The target is carboxymethylenebutenolidase from Nocardia.

Target sequence: MTATHGMSVDVRTPDGVADAYLTSPADGAAHPGVLVIQDGFGLRPSLRALADRIAAHGYTVLLPNAYYRHGRAPVIELPDFIDPARRPEIFQQVFPMIRDLTPERWRSDAGAYLDRLATSPKVTAGKAGVTGYCMGARLAVLTVAMFPDRVAAAAGFHGGPLVTDTADSPHRSVGNITGELYFAHAGEDDHMTAEHIGAFDKALADAGVRHRTEVYAGAHHGFTQADTSAYDPEAAERHYDELLALFDRNLRR

Starting binder: MSKSSAIEELKRAIKRYKALRRKNEELSDDAYSDFIQHLFSNFLYNVDDKDFDEMLELMKALL

Predicted complex (target, then binder):
């Protein structure tokens, strides 16, 4: 695992300036670009550590503050360990920010984030990879669908909702995807029932998308989040293995 | 879908939960947190804008 160098950067968007974490191998070379999309809790030490872990395998990673319209990160106060008893109160605070991030706003923001990667001297030419967590998995689907010429691979973990009754449901937007997808769902996750997982997988298959869908048996929603009780070290390591394999085959050569 | 459909479905789900809770009075902090998160996340994208504040108030009342 290669040492990394991480820093705060600003990304200009059509709506303002998004603070972001940019991390890359500390080897003075350019590497393929990866966009990491936050969970509902937002930028914090555990999420930056996840970005660093990806970067240590030869990637330049941008982790933007998706909530930048509401302030610089951290946009809400979070304890070092996010106690289950505190989670409902925290969700009440973040739900307005999640709701505010409409598909139209995300299209605008994601375009700017991909531009920031494409113009960085730390990023090699070529399409980017995308990975997202919880709400970020939903946004990862949207990103690879909205920017098929810019994104070669997308992954999502303990995501949801990916299937809804509304016209803007992510599963209805997969027809334009040209990249490869890897999606892993928690076996114990009411955000994505077996029926929802099946419907999302079917939508990808019907659209001819190269993809793999897995269910991590015994894992709960949030299994990658090292600062929560949902953290599952075995599932988290499996997610890194699958993510890095996906990026290696799609972002190199 | 109509606005009363989503917010009214949420109210029915809360009522059902409260009825089951009276019958089964023990939930761990983890189980309660998971229920609240699951219930309200299912409606986060479906509730109309004018009902969103009411949704947040319903959530607060269960905290």
């Amino acid at each position: 695992m290669t040492a990394t160098h991480g820093m705060s950067v600003d990304v200009r968007t059509p709506d303002g300036v998004a603070d972001a974490y940019l991390t890359s191998p500390a080897d003075g070379a350019a590497h393929p670009g990866v966009l990491v999309i936050q969970d509902g809790f937002g930028l914090r030490p555990s999420l930056r550590a996840l970005a660093d872990r990806i970067a240590a395998h030869g990637y330049t990673v941008l982790l933007p503050n998706a909530y930048y319209r509401h302030g610089r990160a951290p946009v809400i106060e979070l304890p070092d360990f996010i106690d289950p008893a505190r989670r409902p109160e925290i969700f009440q605070q973040v739900f307005p920010m999640i709701r505010d991030l409409t598909p139209e706003r995300w299209r605008s923001d994601a375009g700017a984030y991909l531009d920031r990667l494409a113009t960085s001297p730390k990023v090699t030419a070529g399409k980017a990879g995308v990975t997202g967590y919880c709400m970020g998995a939903r946004l990862a689907v949207l990103t690879v669908a909205m920017f098929p010429d810019r994104v070669a691979a997308a992954a999502g973990f303990h995501g949801g909702p990916l299937v809804t009754d509304t016209a803007d449901s992510p599963h209805r937007s997969v027809g334009n995807i040209t990249g490869e997808l890897y999606f892993a769902h928690a076996g114990e996750d009411d955000h994505m029932t077996a029926e929802h997982i099946g419907a999302f997988d079917k939508a990808l298959a019907d659209a001819g998308v190269r993809h793999r869908t897995e269910v991590y048996a015994g894992a709960h929603h949030g299994f990658t989040q090292a600062d929560t009780s949902a953290y599952d070290p075995e599932a988290a390591e499996r997610h890194y293995d699958e993510l890095l394999a996906l990026f290696d085959r799609n972002l190199r050569r | 879908m109509s606005k009363s459909s989503a917010i009214e479905e949420l109210k029915r789900a809360i009522k059902r939960y409260k009825a089951l809770r009276r019958k089964n009075e023990e939930l761990s902090d983890d189980a309660y947190s998971d229920f609240i998160q699951h219930l309200f996340s299912n409606f986060l994208y479906n509730v109309d804008d004018k009902d969103f504040d009411e949704m947040l108030e319903l959530m607060k009342a269960l905290l």

Every structure and binding outcome here is a computed prediction, and none has been measured.

The first design mutates the binder with L44I+D49Y. L44, in helix 2, rests against target F95 and I98 and makes a backbone hydrogen bond to target R99, while D49, in helix 3, forms a salt bridge with that arginine. Predicted affinity decreases, and no reliable binding mode emerges. Tyrosine cannot replace the charge pairing, and isoleucine may fit less well, but either could be responsible.

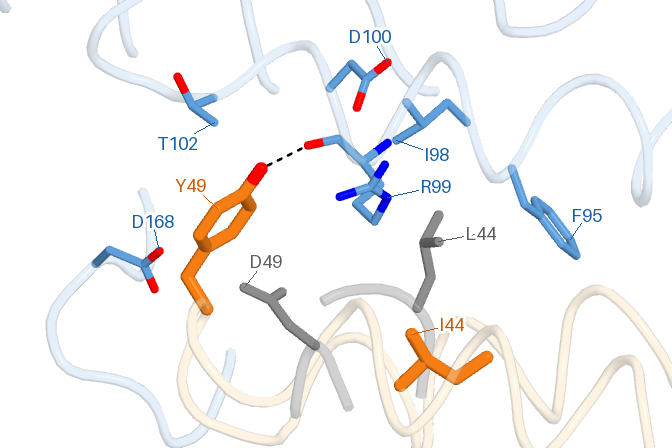
L44I+D49Y near target F95, I98 and R99, with old side chains in gray, new ones in orange and target residues in blue. Dashes in these pictures mark polar contacts in a single prediction; the text counts only contacts that most of the models share.

Next, I36F+L44Y+K60L alters L44 along with I36, which lies on target P88, and K60, which grazes target Q92. This is a much poorer predicted binder, with no dependable placement. Two larger aromatics on helix 2 may crowd the interface.

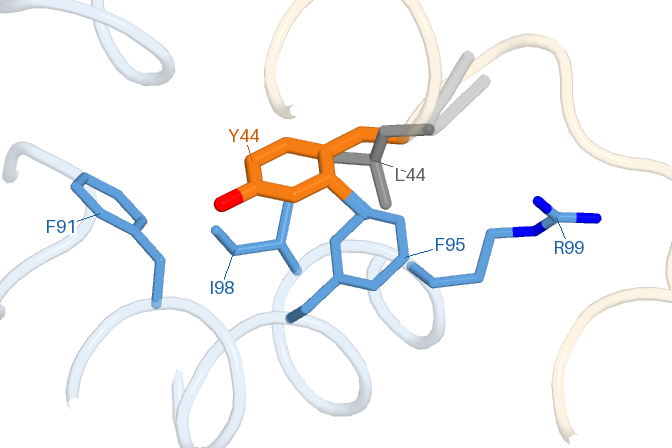
L44Y beside target F91, F95, I98 and R99.

Q37E+S41T changes two helix 2 residues. Q37 hydrogen-bonds to target R87 and lies against R87 and F91, while S41 touches target H191. The pair is expected to enhance affinity, and it becomes the current lead. E37 keeps the packing and now forms a salt bridge with R87, and T41 reaches target P161 as well as H191. A charged partner for the arginine and an extra methyl near the proline are both plausible gains.

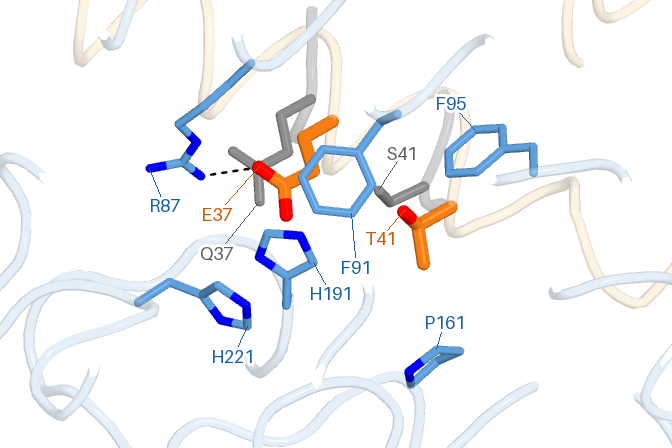
Q37E+S41T among target R87, F91, P161 and H191.

D34S+I36L replaces another salt-bridge partner of target R87, D34, and the isoleucine on target P88. Predicted affinity is essentially unchanged, so the lead stays. L36 still meets P88, while S34 has no lasting contact. The D34 bridge appears dispensable here, perhaps because E37 also pairs with R87.

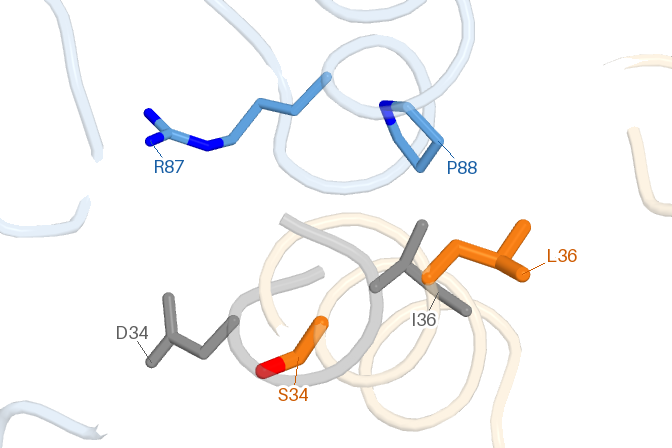
D34S+I36L beside target R87 and P88.

I36F+E37P+L56Q changes the residue on target P88, the glutamate paired with R87, and L56 in helix 3, which touches target P96 and makes a backbone hydrogen bond with Q92. The modelled interaction gets far weaker, and the binder finds no convincing position. Proline removes the charge and probably distorts helix 2, though the other mutations may contribute.

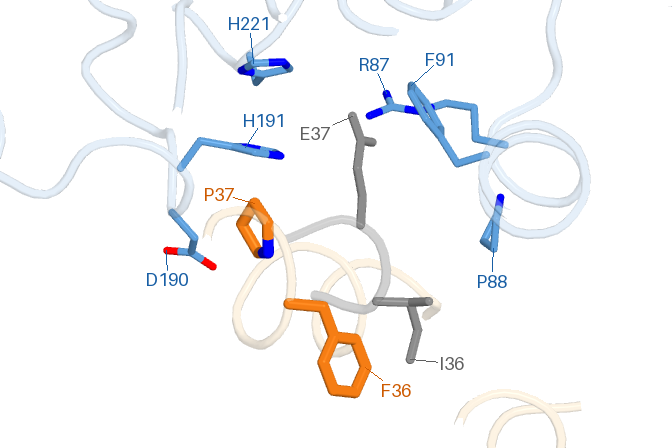
E37P+I36F laid onto the earlier design's pose, near target R87, P88 and F91.

M55Y is a single mutation in helix 3, where methionine only brushes target F95. It is expected to help and joins the current lead. Y55 packs against F95, probably because its broad ring covers more of the phenylalanine than the flexible methionine does. With nothing else mutated, this gain belongs to position 55.

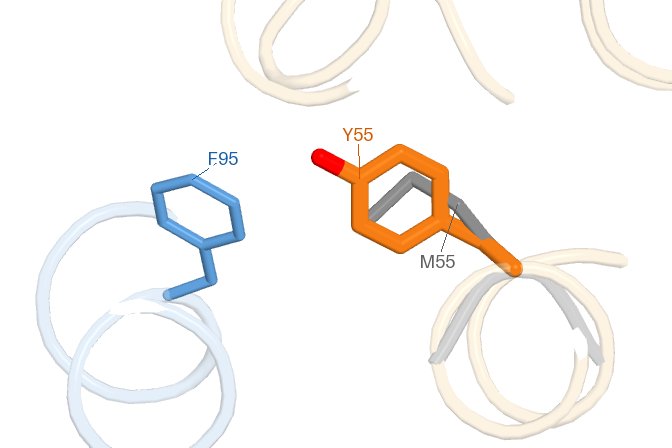
M55Y next to target F95.

S33M+T41Q+L44N runs along helix 2. S33 hydrogen-bonds to the backbone of target P84 and touches P88, T41 sits on target H191, and L44 lies against target F95, I98 and R99. Predicted affinity decreases sharply, leaving no trustworthy pose. Asparagine is a poor match for a largely nonpolar patch, and the longer residues at 33 and 41 may lack room.

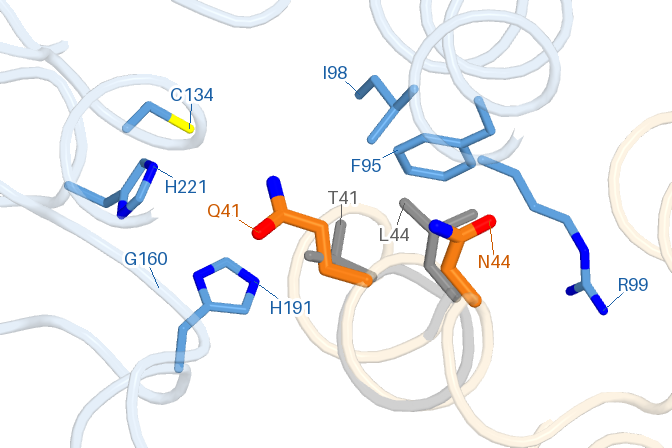
T41Q+L44N near target F95, I98, R99 and H191.

S33A+H38G+N46R replaces the same serine, the histidine lying on target D190 and H191, and an asparagine just within reach of target T164 and T166. This is a better predicted binder, and all three mutations are carried forward. A33 nestles against P84 and P88, while G38 barely reaches its old neighbors and R46 only skims target D165 and T166. Binder D29 now meets target P84 and A85, and binder D30 hydrogen-bonds to target S229, although I36 leaves P88. Smaller side chains may let helix 2 settle differently, but no single mutation can take the credit.

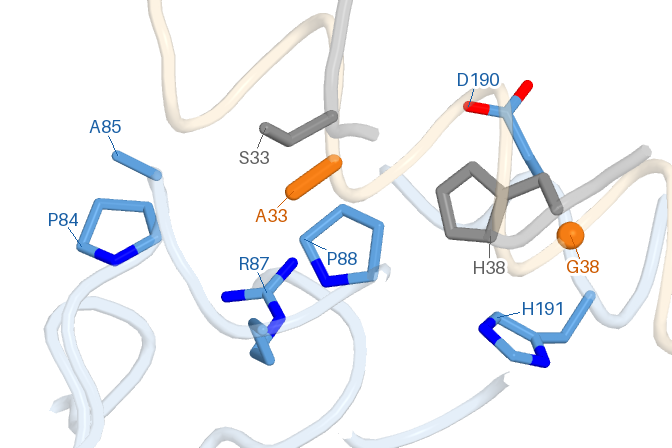
S33A+H38G with target P84, P88, D190 and H191.

In L44W+K60L+L63F, the old residues are the leucine on target F95, I98 and R99, the lysine grazing Q92, and the terminal leucine on P88 and E89. The combination is expected to hurt considerably. L60 and F63 both pack on Q92, but W44 lies against target R99 and R138, giving up F95, I98 and the backbone hydrogen bond. Tryptophan seems too large for the leucine's place.

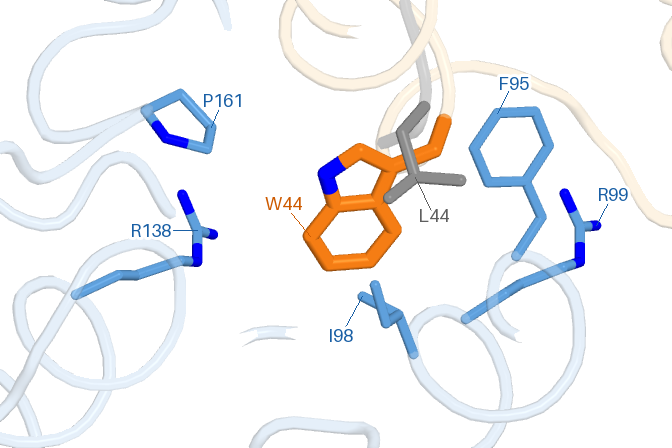
L44W among target F95, I98, R99 and R138.

D29L+E37K replaces two helix 2 acids: D29 on target P84 and A85, and E37, which contacts target R87, P88 and F91. The modelled interaction gets much weaker. K37 retains only F91, and L29 shifts to target A85 and R86. Binder D30 also loses its bond to S229 and ends up near the like-charged target D83. Swapping the salt bridge for a positive charge beside R87 is a likely cause.

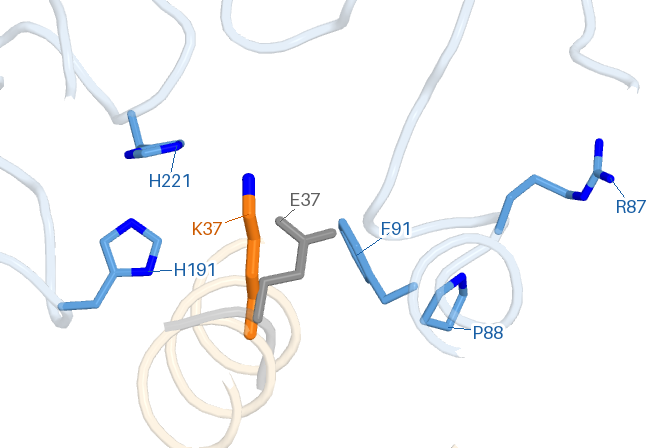
E37K near target R87, P88 and F91.

E37A+R46P+Y55R changes the partner of target R87, the arginine skimming D165 and T166, and the tyrosine on F95. It is expected to reduce affinity greatly, and no clear binding mode remains. Losing both a salt bridge and an aromatic contact could explain this, as could a proline at the end of helix 2.

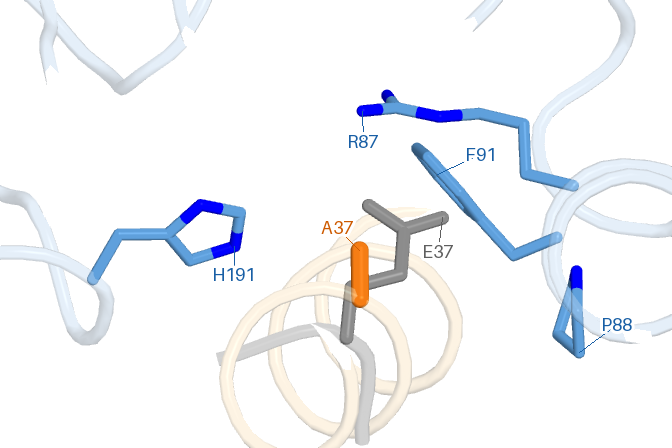
E37A beside target R87, P88 and F91.

V47I sits in the loop between helices 2 and 3, where valine makes a backbone hydrogen bond to target R99. Predicted affinity holds steady, and the lead keeps valine. I47 makes the same bond, as one would expect from so similar a side chain.

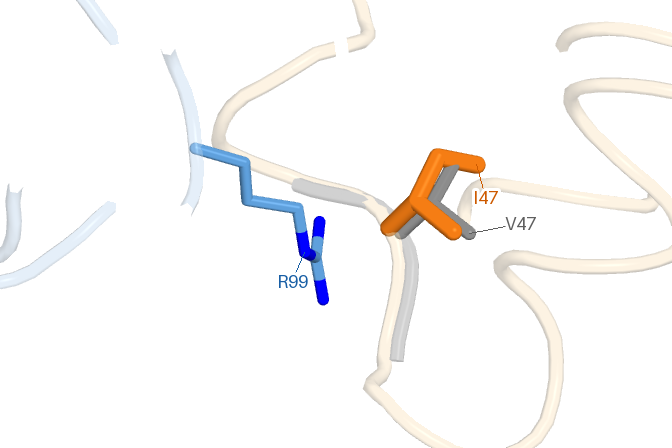
V47I next to target R99.

D34W+V47E+K60T alters that valine, the aspartate paired with target R87, and the lysine near target Q92. The result is a far poorer predicted binder. W34 lies on target H220 and A230, and T60 hydrogen-bonds to Q92, but E47 hardly reaches R99, and the backbone bonds from both 44 and 47 disappear. Since D34S is tolerated alongside I36L, the disturbed loop or the tryptophan's bulk is a likelier cause than the missing bridge.

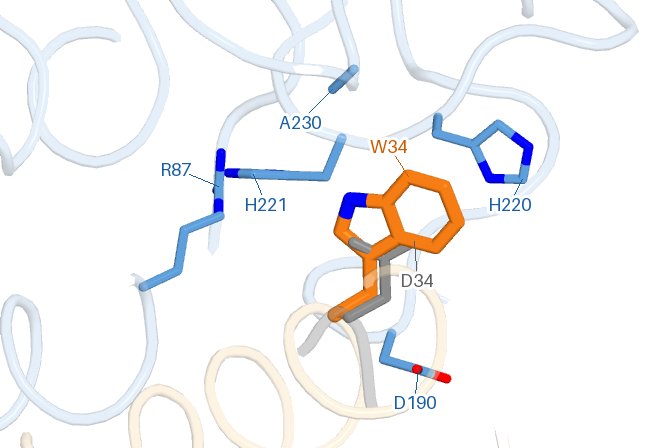
D34W among target R87, H220 and A230.

E37D+V47E+F52Y changes the glutamate on target R87, the loop valine, and F52 in helix 3, which packs against target F95, P96 and R99. Predicted affinity decreases steeply, with no credible pose. Aspartate may be too short for E37's role, and tyrosine adds a hydroxyl to a packed site. V47E also appears in the previous design, so the cause stays open.

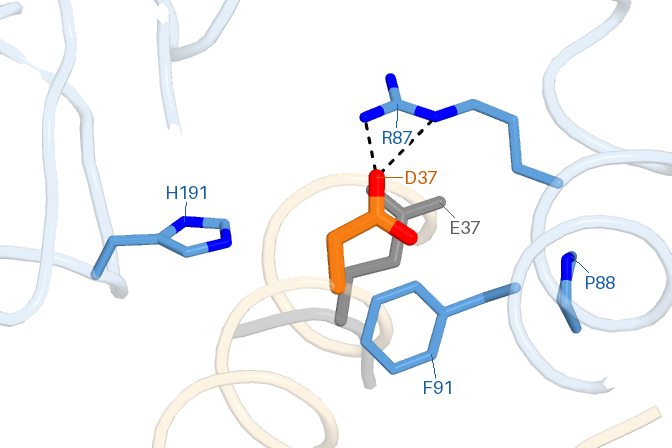
E37D near target R87, P88 and F91.

G38A adds a methyl where glycine scarcely touches target D190 and H191. The modelled interaction is about as strong as before, and the lead is unchanged. A38 packs on both residues, while binder T41 loses target P161 and binder F52 loses target F95, so gains and losses may cancel.

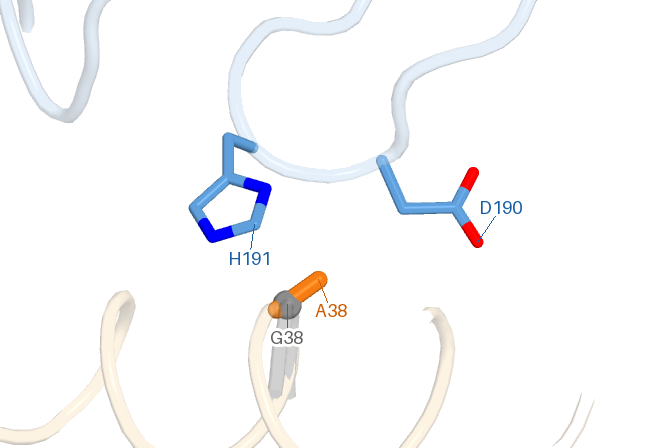
G38A beside target D190 and H191.

L63I swaps the terminal leucine on target P88 and E89 for its isomer. It is expected to make little difference and is not kept. I63 preserves both contacts and adds target Q92, suggesting that either shape fits at this edge.

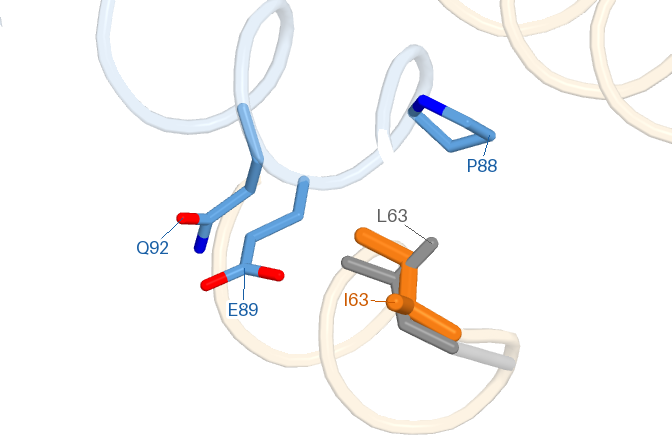
L63I with target P88, E89 and Q92.

The best design overall is Q37E+S41T+M55Y+S33A+H38G+N46R, a far better predicted binder than the start.

Its sequence: MSKSSAIEELKRAIKRYKALRRKNEELSDDAYADFIEGLFTNFLYRVDDKDFDEYLELMKALL

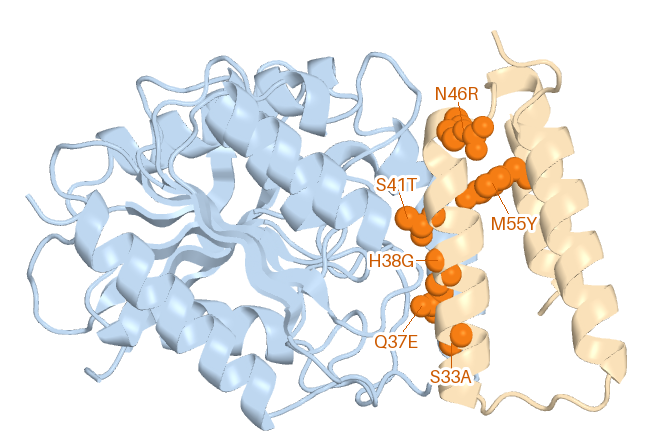
The whole final complex, with the target pale blue, the binder pale orange and side chains that differ from the start as orange spheres.

For this target, the predictions favor nonpolar cover for the helix carrying P88, F95, P96 and I98, flanked by acids for its arginines. Binder F40, L44, F52, Y55 and M59 surround target F95, with L56 on P96 and L63 on P88. Tyrosine at 55 is the one isolated gain. Glutamate at 37 pairs with target R87, and D49 with target R99, which also takes backbone bonds from 44 and 47. Small residues are favored at 33, 38 and 41, with alanine, glycine and threonine in the best design. Positions 34 and 36 tolerate serine and leucine together, and 47 and 63 accept isoleucine.

The predictions argue against replacing L44, shortening or reversing the acid at 37, putting proline in helix 2, adding bulky aromatics at 34 or 36, and placing glutamate at 47. Each of these warnings comes from designs with several mutations, so the individual costs remain uncertain.